User: A tyrosine on one of the target's helices is touched by several binder side chains at once. The target is the bacterial Phage-Barnase-EndoU-ColicinE5/D-RelE like nuclease 2 domain-containing protein, and its partner is an 83-residue minibinder.

Target sequence: MTKIPDFLPPILDLRGTWEEILDRLYAVFCRDFKKGAVYHNGMRIIYNGRVLLDGHDKEEGFWHVVSKEDRVSGERLIDYRRAERLPWARPTMESPERSEIKVFDYDHGVKDFGVRCYIWLAEYDYVLILQKKKKALFWVTAYYVDSERGRKDLTRRYEKRLQKTATAC

Starting binder: MSEEQILHPSLVSDIRAEAILGPDDSPVRIFIETPDGKRFEATIPKEKVGYVEDVVGVDEDGNERTFTVHVDPEKNRVQVQER

In silico complex, binder last:
Amino acid sequence: MTKIPDFLPPILDLRGTWEEILDRLYAVFCRDFKKGAVYHNGMRIIYNGRVLLDGHDKEEGFWHVVSKEDRVSGERLIDYRRAERLPWARPTMESPERSEIKVFDYDHGVKDFGVRCYIWLAEYDYVLILQKKKKALFWVTAYYVDSERGRKDLTRRYEKRLQKTATAC
Amino acid sequence: MSEEQILHPSLVSDIRAEAILGPDDSPVRIFIETPDGKRFEATIPKEKVGYVEDVVGVDEDGNERTFTVHVDPEKNRVQVQER
């Protein structure tokens, strides 16, 4: 594992039962995003606050940043590599000037998601994806880059990033 | 004599895996194929079924890699991600 930069806390220990793990993750989510206000370049971070019937009393925005769809069952399962890095999300959003962080906008095209804001810890394979709203940045998802192809794809997006935009996160 | 249970992989990652739960107290055997085509075997104690654990997988040449595993017999599933 690469040495953790001084502005980031350690990753979470996610060993234990599903309930123990979920409690630890949700405690971090609540501390950093539900009970606190987070800003990136002066814009408030928001998330999907809906709680669905099968959401275990937790917001969809929480699930989007700790879980991934299982391609076999279609169920959402905890993605341990992104989930263990949840404590990194707030410091990363709040520290856009750091050299470890690449902040950029990428245009996915009008028929897809349009312009999305990326906050990328490039040497640490952690990525935050946001979407600009009128007065806020909507936290869409987070992921961990676990392959060389994934790193190449992300590097290409960075190379094709929107330049000098007033809407850049 | 109880039957063995073969658990099917979760495909949350690009890792393919199976787990075999025997009828006795023998360790659960986990067979892992990584995207680079390498195959590893790991074990967990039966008492760790249902827990998320880090384990060492060993390939046929003795090379070691570390995996996070969750053996879930109720869902007939094993979830494996490389650390």

How do they fit together?

Reply: That tyrosine is target Y80, and binder V52, T68, Q79 and Q81 gather around it. A binder strand runs along target residues 77 to 81, while binder loops reach target G16 and R71. All structures and binding effects here are predicted by computation, not measured in a laboratory. Each variant is compared with the template, the best design so far.

User: What does the binder swap Q81K do?

Reply: Q81, on that strand, lies against target D79 and Y80, hydrogen bonding to the aspartate and to the tyrosine's backbone. The swap is predicted to be strongly deleterious. No reliable bound arrangement emerges. Glutamine's amide both donates and accepts hydrogen bonds, a role lysine probably cannot fill.

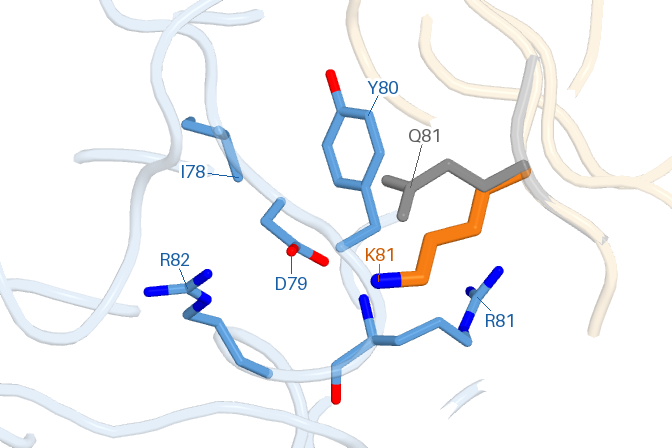
Q81K is overlaid on the template's pose near target D79, Y80 and R81, with the old side chain gray, the new one orange and target residues blue. Dashes in these pictures mark polar contacts in a single prediction; some don't hold up in repeat predictions, and the text doesn't count them.

User: And Q79L, on the same strand?

Reply: Q79 rests on target L77 and Y80 and hydrogen bonds to the backbone of target I78. Leucine is predicted to be deleterious. It keeps the packing but cannot make that hydrogen bond, the likely cost. Binder L11 also stops packing against target R71.

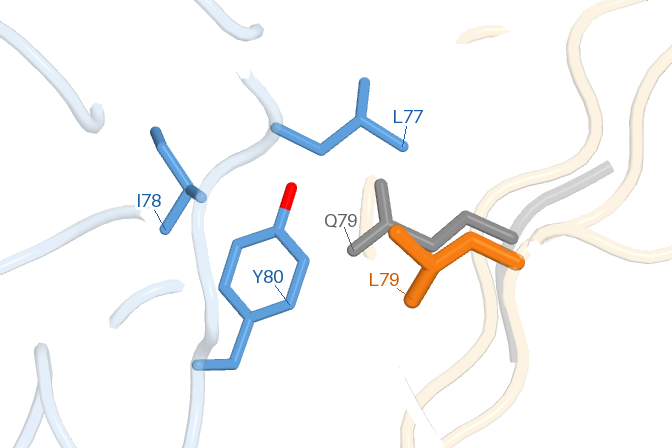
Q79L is shown with target L77, I78 and Y80.

User: How does R83K fare?

Reply: R83, the binder's terminal residue, forms a salt bridge with target E84 near the like charge of target R81. The prediction is deleterious. Lysine touches target R81 but loses the bridge, suggesting that arginine's reach matters as well as its charge. The bridge from binder D14 to target R71 also goes.

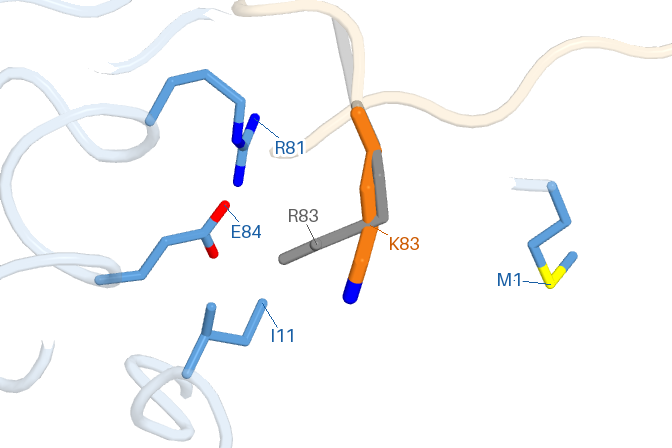
R83K appears beside target R81 and E84.

User: What about Q81E?

Reply: This turns the amide that bonds to target D79 and Y80 into an acid. It is predicted to be strongly deleterious, leaving no dependable model of the complex. Despite its similar shape, charged glutamate cannot donate a hydrogen bond and probably repels target D79.

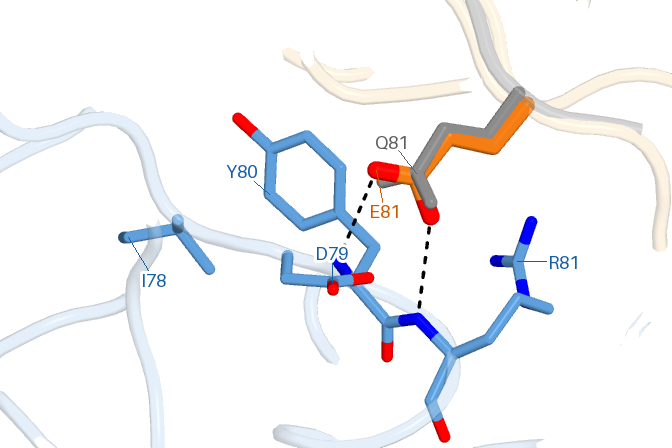
Q81E is drawn with target I78, D79, Y80 and R81.

User: What happens with L11A?

Reply: L11, in a loop, leans on target R71 and V72, and its backbone bonds to target D70 and R71. Alanine is predicted to be neutral, so the template stays. Only the backbone bond to target D70 remains here, and binder D14 loses its bridge to target R71. Neither that bridge nor leucine's bulk seems essential.

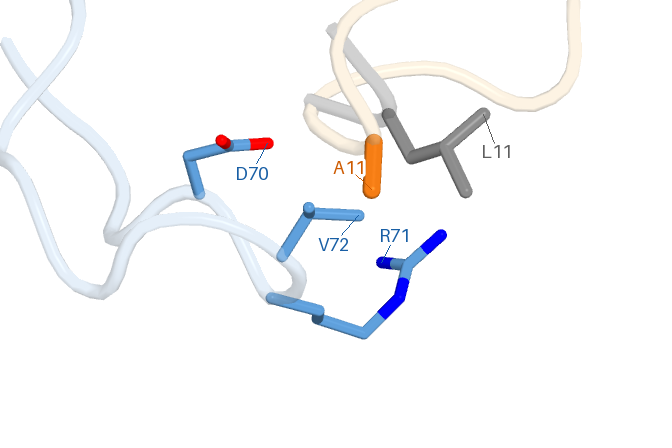
L11A is shown with target D70, R71 and V72.

User: And Q81D?

Reply: A shorter, acidic side chain replaces the glutamine contacting target D79 and Y80. The predicted effect is strongly deleterious. The binder cannot be placed with confidence, plausibly because aspartate lacks the amide and faces another acid.

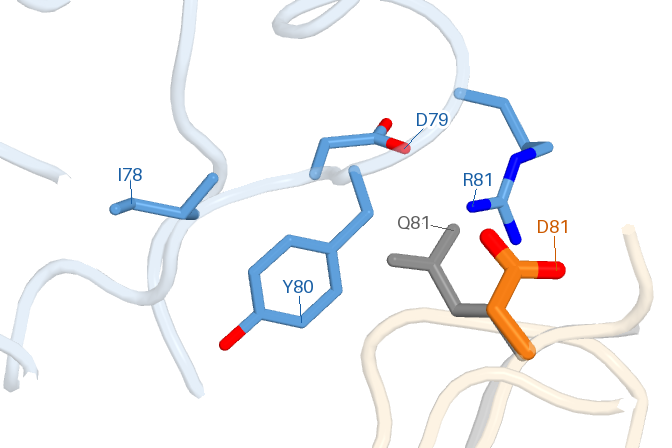
Q81D appears with target I78, D79, Y80 and R81.

User: What does V52N change?

Reply: V52, in another loop, pairs backbone to backbone with target G16 and nestles against target I21 and Y80. Asparagine is predicted to be deleterious. It adds a bond to the backbone of target L14 but leaves target I21. Elsewhere, binder H70 and Q81 gain contacts while L11, V12 and D14 lose some. The added bonds may not repay the loss of valine's branched fit.

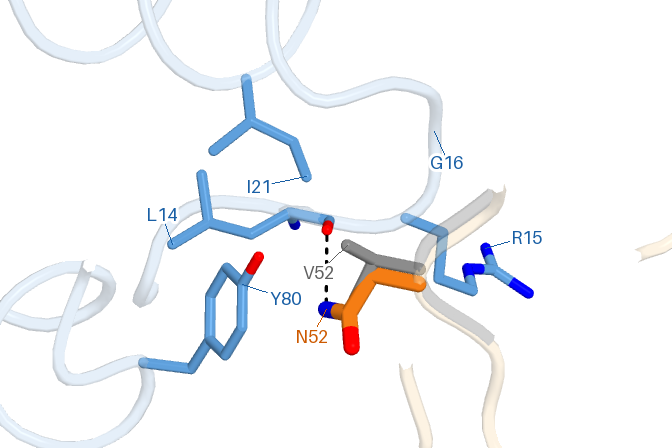
V52N is drawn among target L14, G16, I21 and Y80.

User: And V52T?

Reply: The same valine, touching target G16, I21 and Y80, becomes threonine. This is predicted to be beneficial, and the variant becomes the template. T52 keeps those contacts and hydrogen bonds to target W18 and Y80. Binder H70 now meets target W18, though binder V12 leaves target D70. Threonine likely suits the spot by adding a hydroxyl within valine's shape.

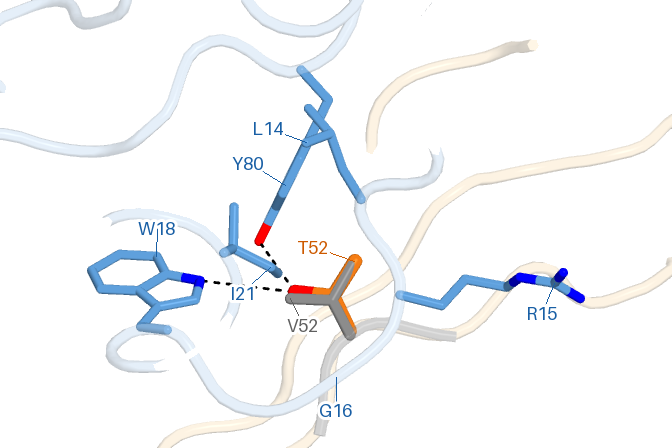
V52T is drawn among target G16, W18, I21 and Y80.

User: What about S13D, D54S and Q79R together?

Reply: Loop residue S13 grazes target D146, strand residue D54 grazes target R15, and Q79 engages target L77, I78 and Y80. The combination is predicted to be strongly deleterious. D13 gains a salt bridge with target K68, but R79 leaves target Y80 while keeping its other contacts. Binder T52 loses its bond to target W18, and binder L11 its bond to target D70. Poorer contact with the aromatic rings may contribute, though no single swap can be blamed.

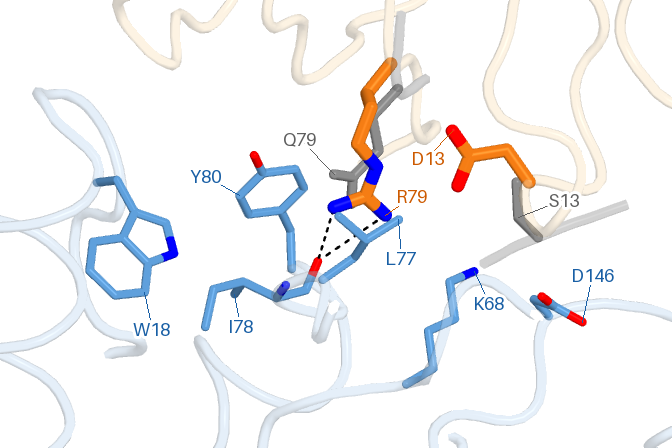
Q79R and S13D are shown with target W18, K68, L77, I78, Y80 and D146.

User: How do S10E, L11Y and Q81G fare?

Reply: In the loop, S10 brushes target D70 and L77, and L11 contacts target D70, R71 and V72. Q81 bonds to target D79 and Y80. Together the swaps are predicted to be strongly deleterious, with no trustworthy placement of the binder. Losing the glutamine fits the earlier results, but the loop swaps may also matter.

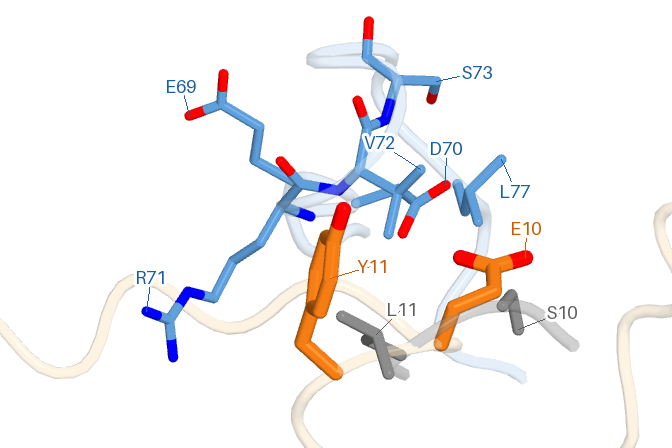
L11Y and S10E are overlaid on the template's pose near target D70, R71, V72 and L77.

User: And H70M with R83Y?

Reply: H70, on a strand, sits against target W18, while R83 touches target R81 and bridges to target E84. This pair is predicted to be deleterious. M70 only skims target Y80, Y83 retains just the contact with target R81, and binder T52 loses its bond to target W18. Either the missing bridge or the lost tryptophan contacts could explain it.

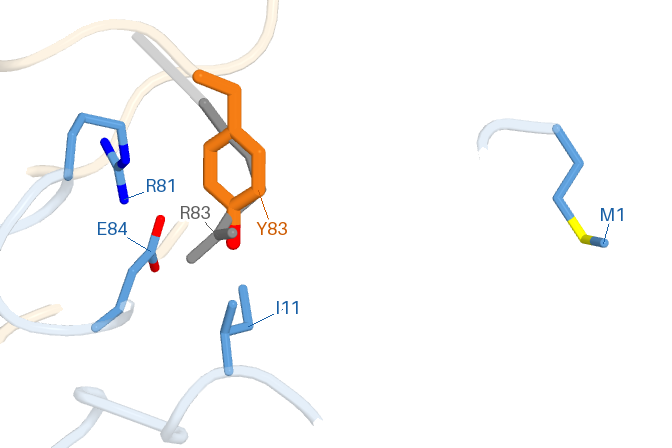
R83Y appears beside target R81 and E84.

User: What do R77L and Q81L do?

Reply: Strand residue R77 bridges to target E75 and lies on target L77, and Q81 bonds to target D79 and Y80. The prediction is strongly deleterious. Binder L77 touches target S73 and L77, and binder L81 touches target Y80 and R81, but the polar bonds vanish. Binder T68 also loses its contacts, and T52 its bond to target W18. Hydrophobic packing apparently cannot replace this network.

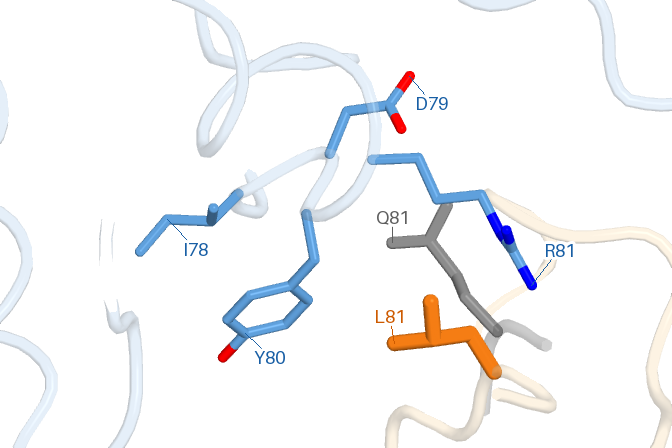
Q81L is drawn with target I78, D79, Y80 and R81.

User: What about V12W with K75G?

Reply: Both are loop positions: V12 touches target L77 and D79, and K75 forms a salt bridge with target E75. The variant is predicted to be deleterious. W12 lies against target K68 and L77, while G75 makes no lasting contact. The lost bridge, glycine's flexibility or tryptophan's bulk could each be responsible.

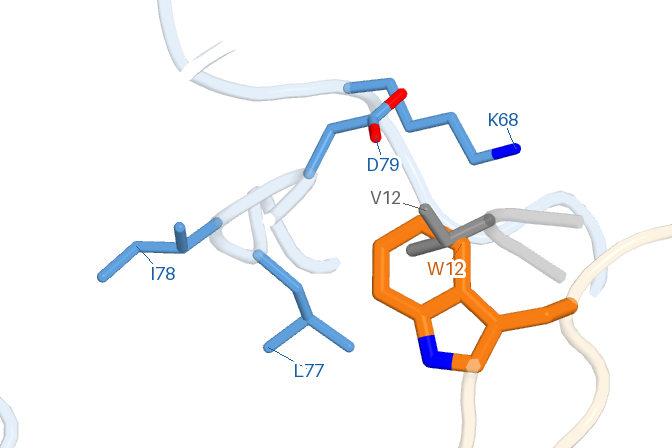
V12W is shown with target K68, L77, I78 and D79.

User: And L11Q, G22K and N63K?

Reply: L11 rests on target R71 and V72, with a backbone bond to target D70. G22 and N63 have no stable target contacts. The set is predicted to be beneficial and joins V52T in the template. Q11 keeps leucine's contacts and adds backbone and side-chain hydrogen bonds to target R71. Those may help, but the lysines, although neither holds onto the target, cannot be ruled out.

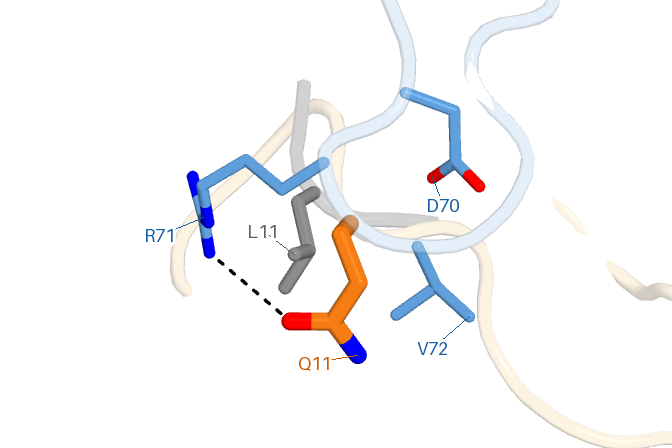
L11Q appears with target D70, R71 and V72.

User: How do E18K and Q79H fare?

Reply: E18, on a strand, has no persistent target contact. Q79 touches target L77 and Y80 and bonds to the backbone of target I78. The pair is predicted to be beneficial and is carried forward. H79 preserves those contacts and also reaches target W18, as does binder R77. Binder Q11 pairs backbones with target R71, while K18 finds no steady partner. Histidine plausibly combines hydrogen bonding with ring packing, though its effect is not separated from E18K.

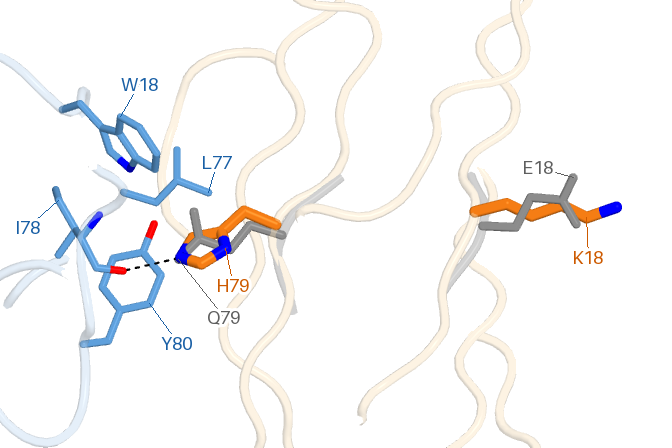
Q79H and E18K are shown with target W18, L77, I78 and Y80.

User: Which design is best overall?

Reply: The one carrying L11Q, E18K, G22K, V52T, N63K and Q79H. Together these are predicted to be strongly beneficial relative to the start, and the interface is modelled with confidence.

Final binder: MSEEQILHPSQVSDIRAKAILKPDDSPVRIFIETPDGKRFEATIPKEKVGYTEDVVGVDEDGKERTFTVHVDPEKNRVHVQER

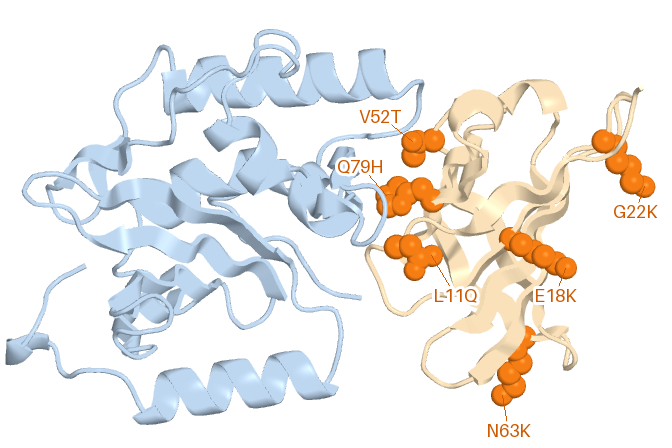
The whole final complex shows the target in pale blue, the binder in pale orange and side chains that differ from the start as orange spheres.

User: So what does this target want from a binder?

Reply: The predictions favor side chains that combine packing with hydrogen bonding around target W18 and Y80. The clearest case is glutamine at binder position 81, bonded to target D79 and the backbone of target Y80. Binder position 52 favors small, branched, polar threonine. Binder position 79 appears to need both a bond to the backbone of target I78 and contact with target Y80, which glutamine and histidine supply.

Around that center, the predictions favor keeping binder R83 opposite target E84 and, less certainly, binder K75 and R77 opposite target E75 and binder H70 against target W18. Binder position 11 is more tolerant, accepting alanine or, in combination, glutamine. They argue against replacing Q81, trading the strand's polar side chains for leucine, or assuming that a similar shape or charge preserves a bond.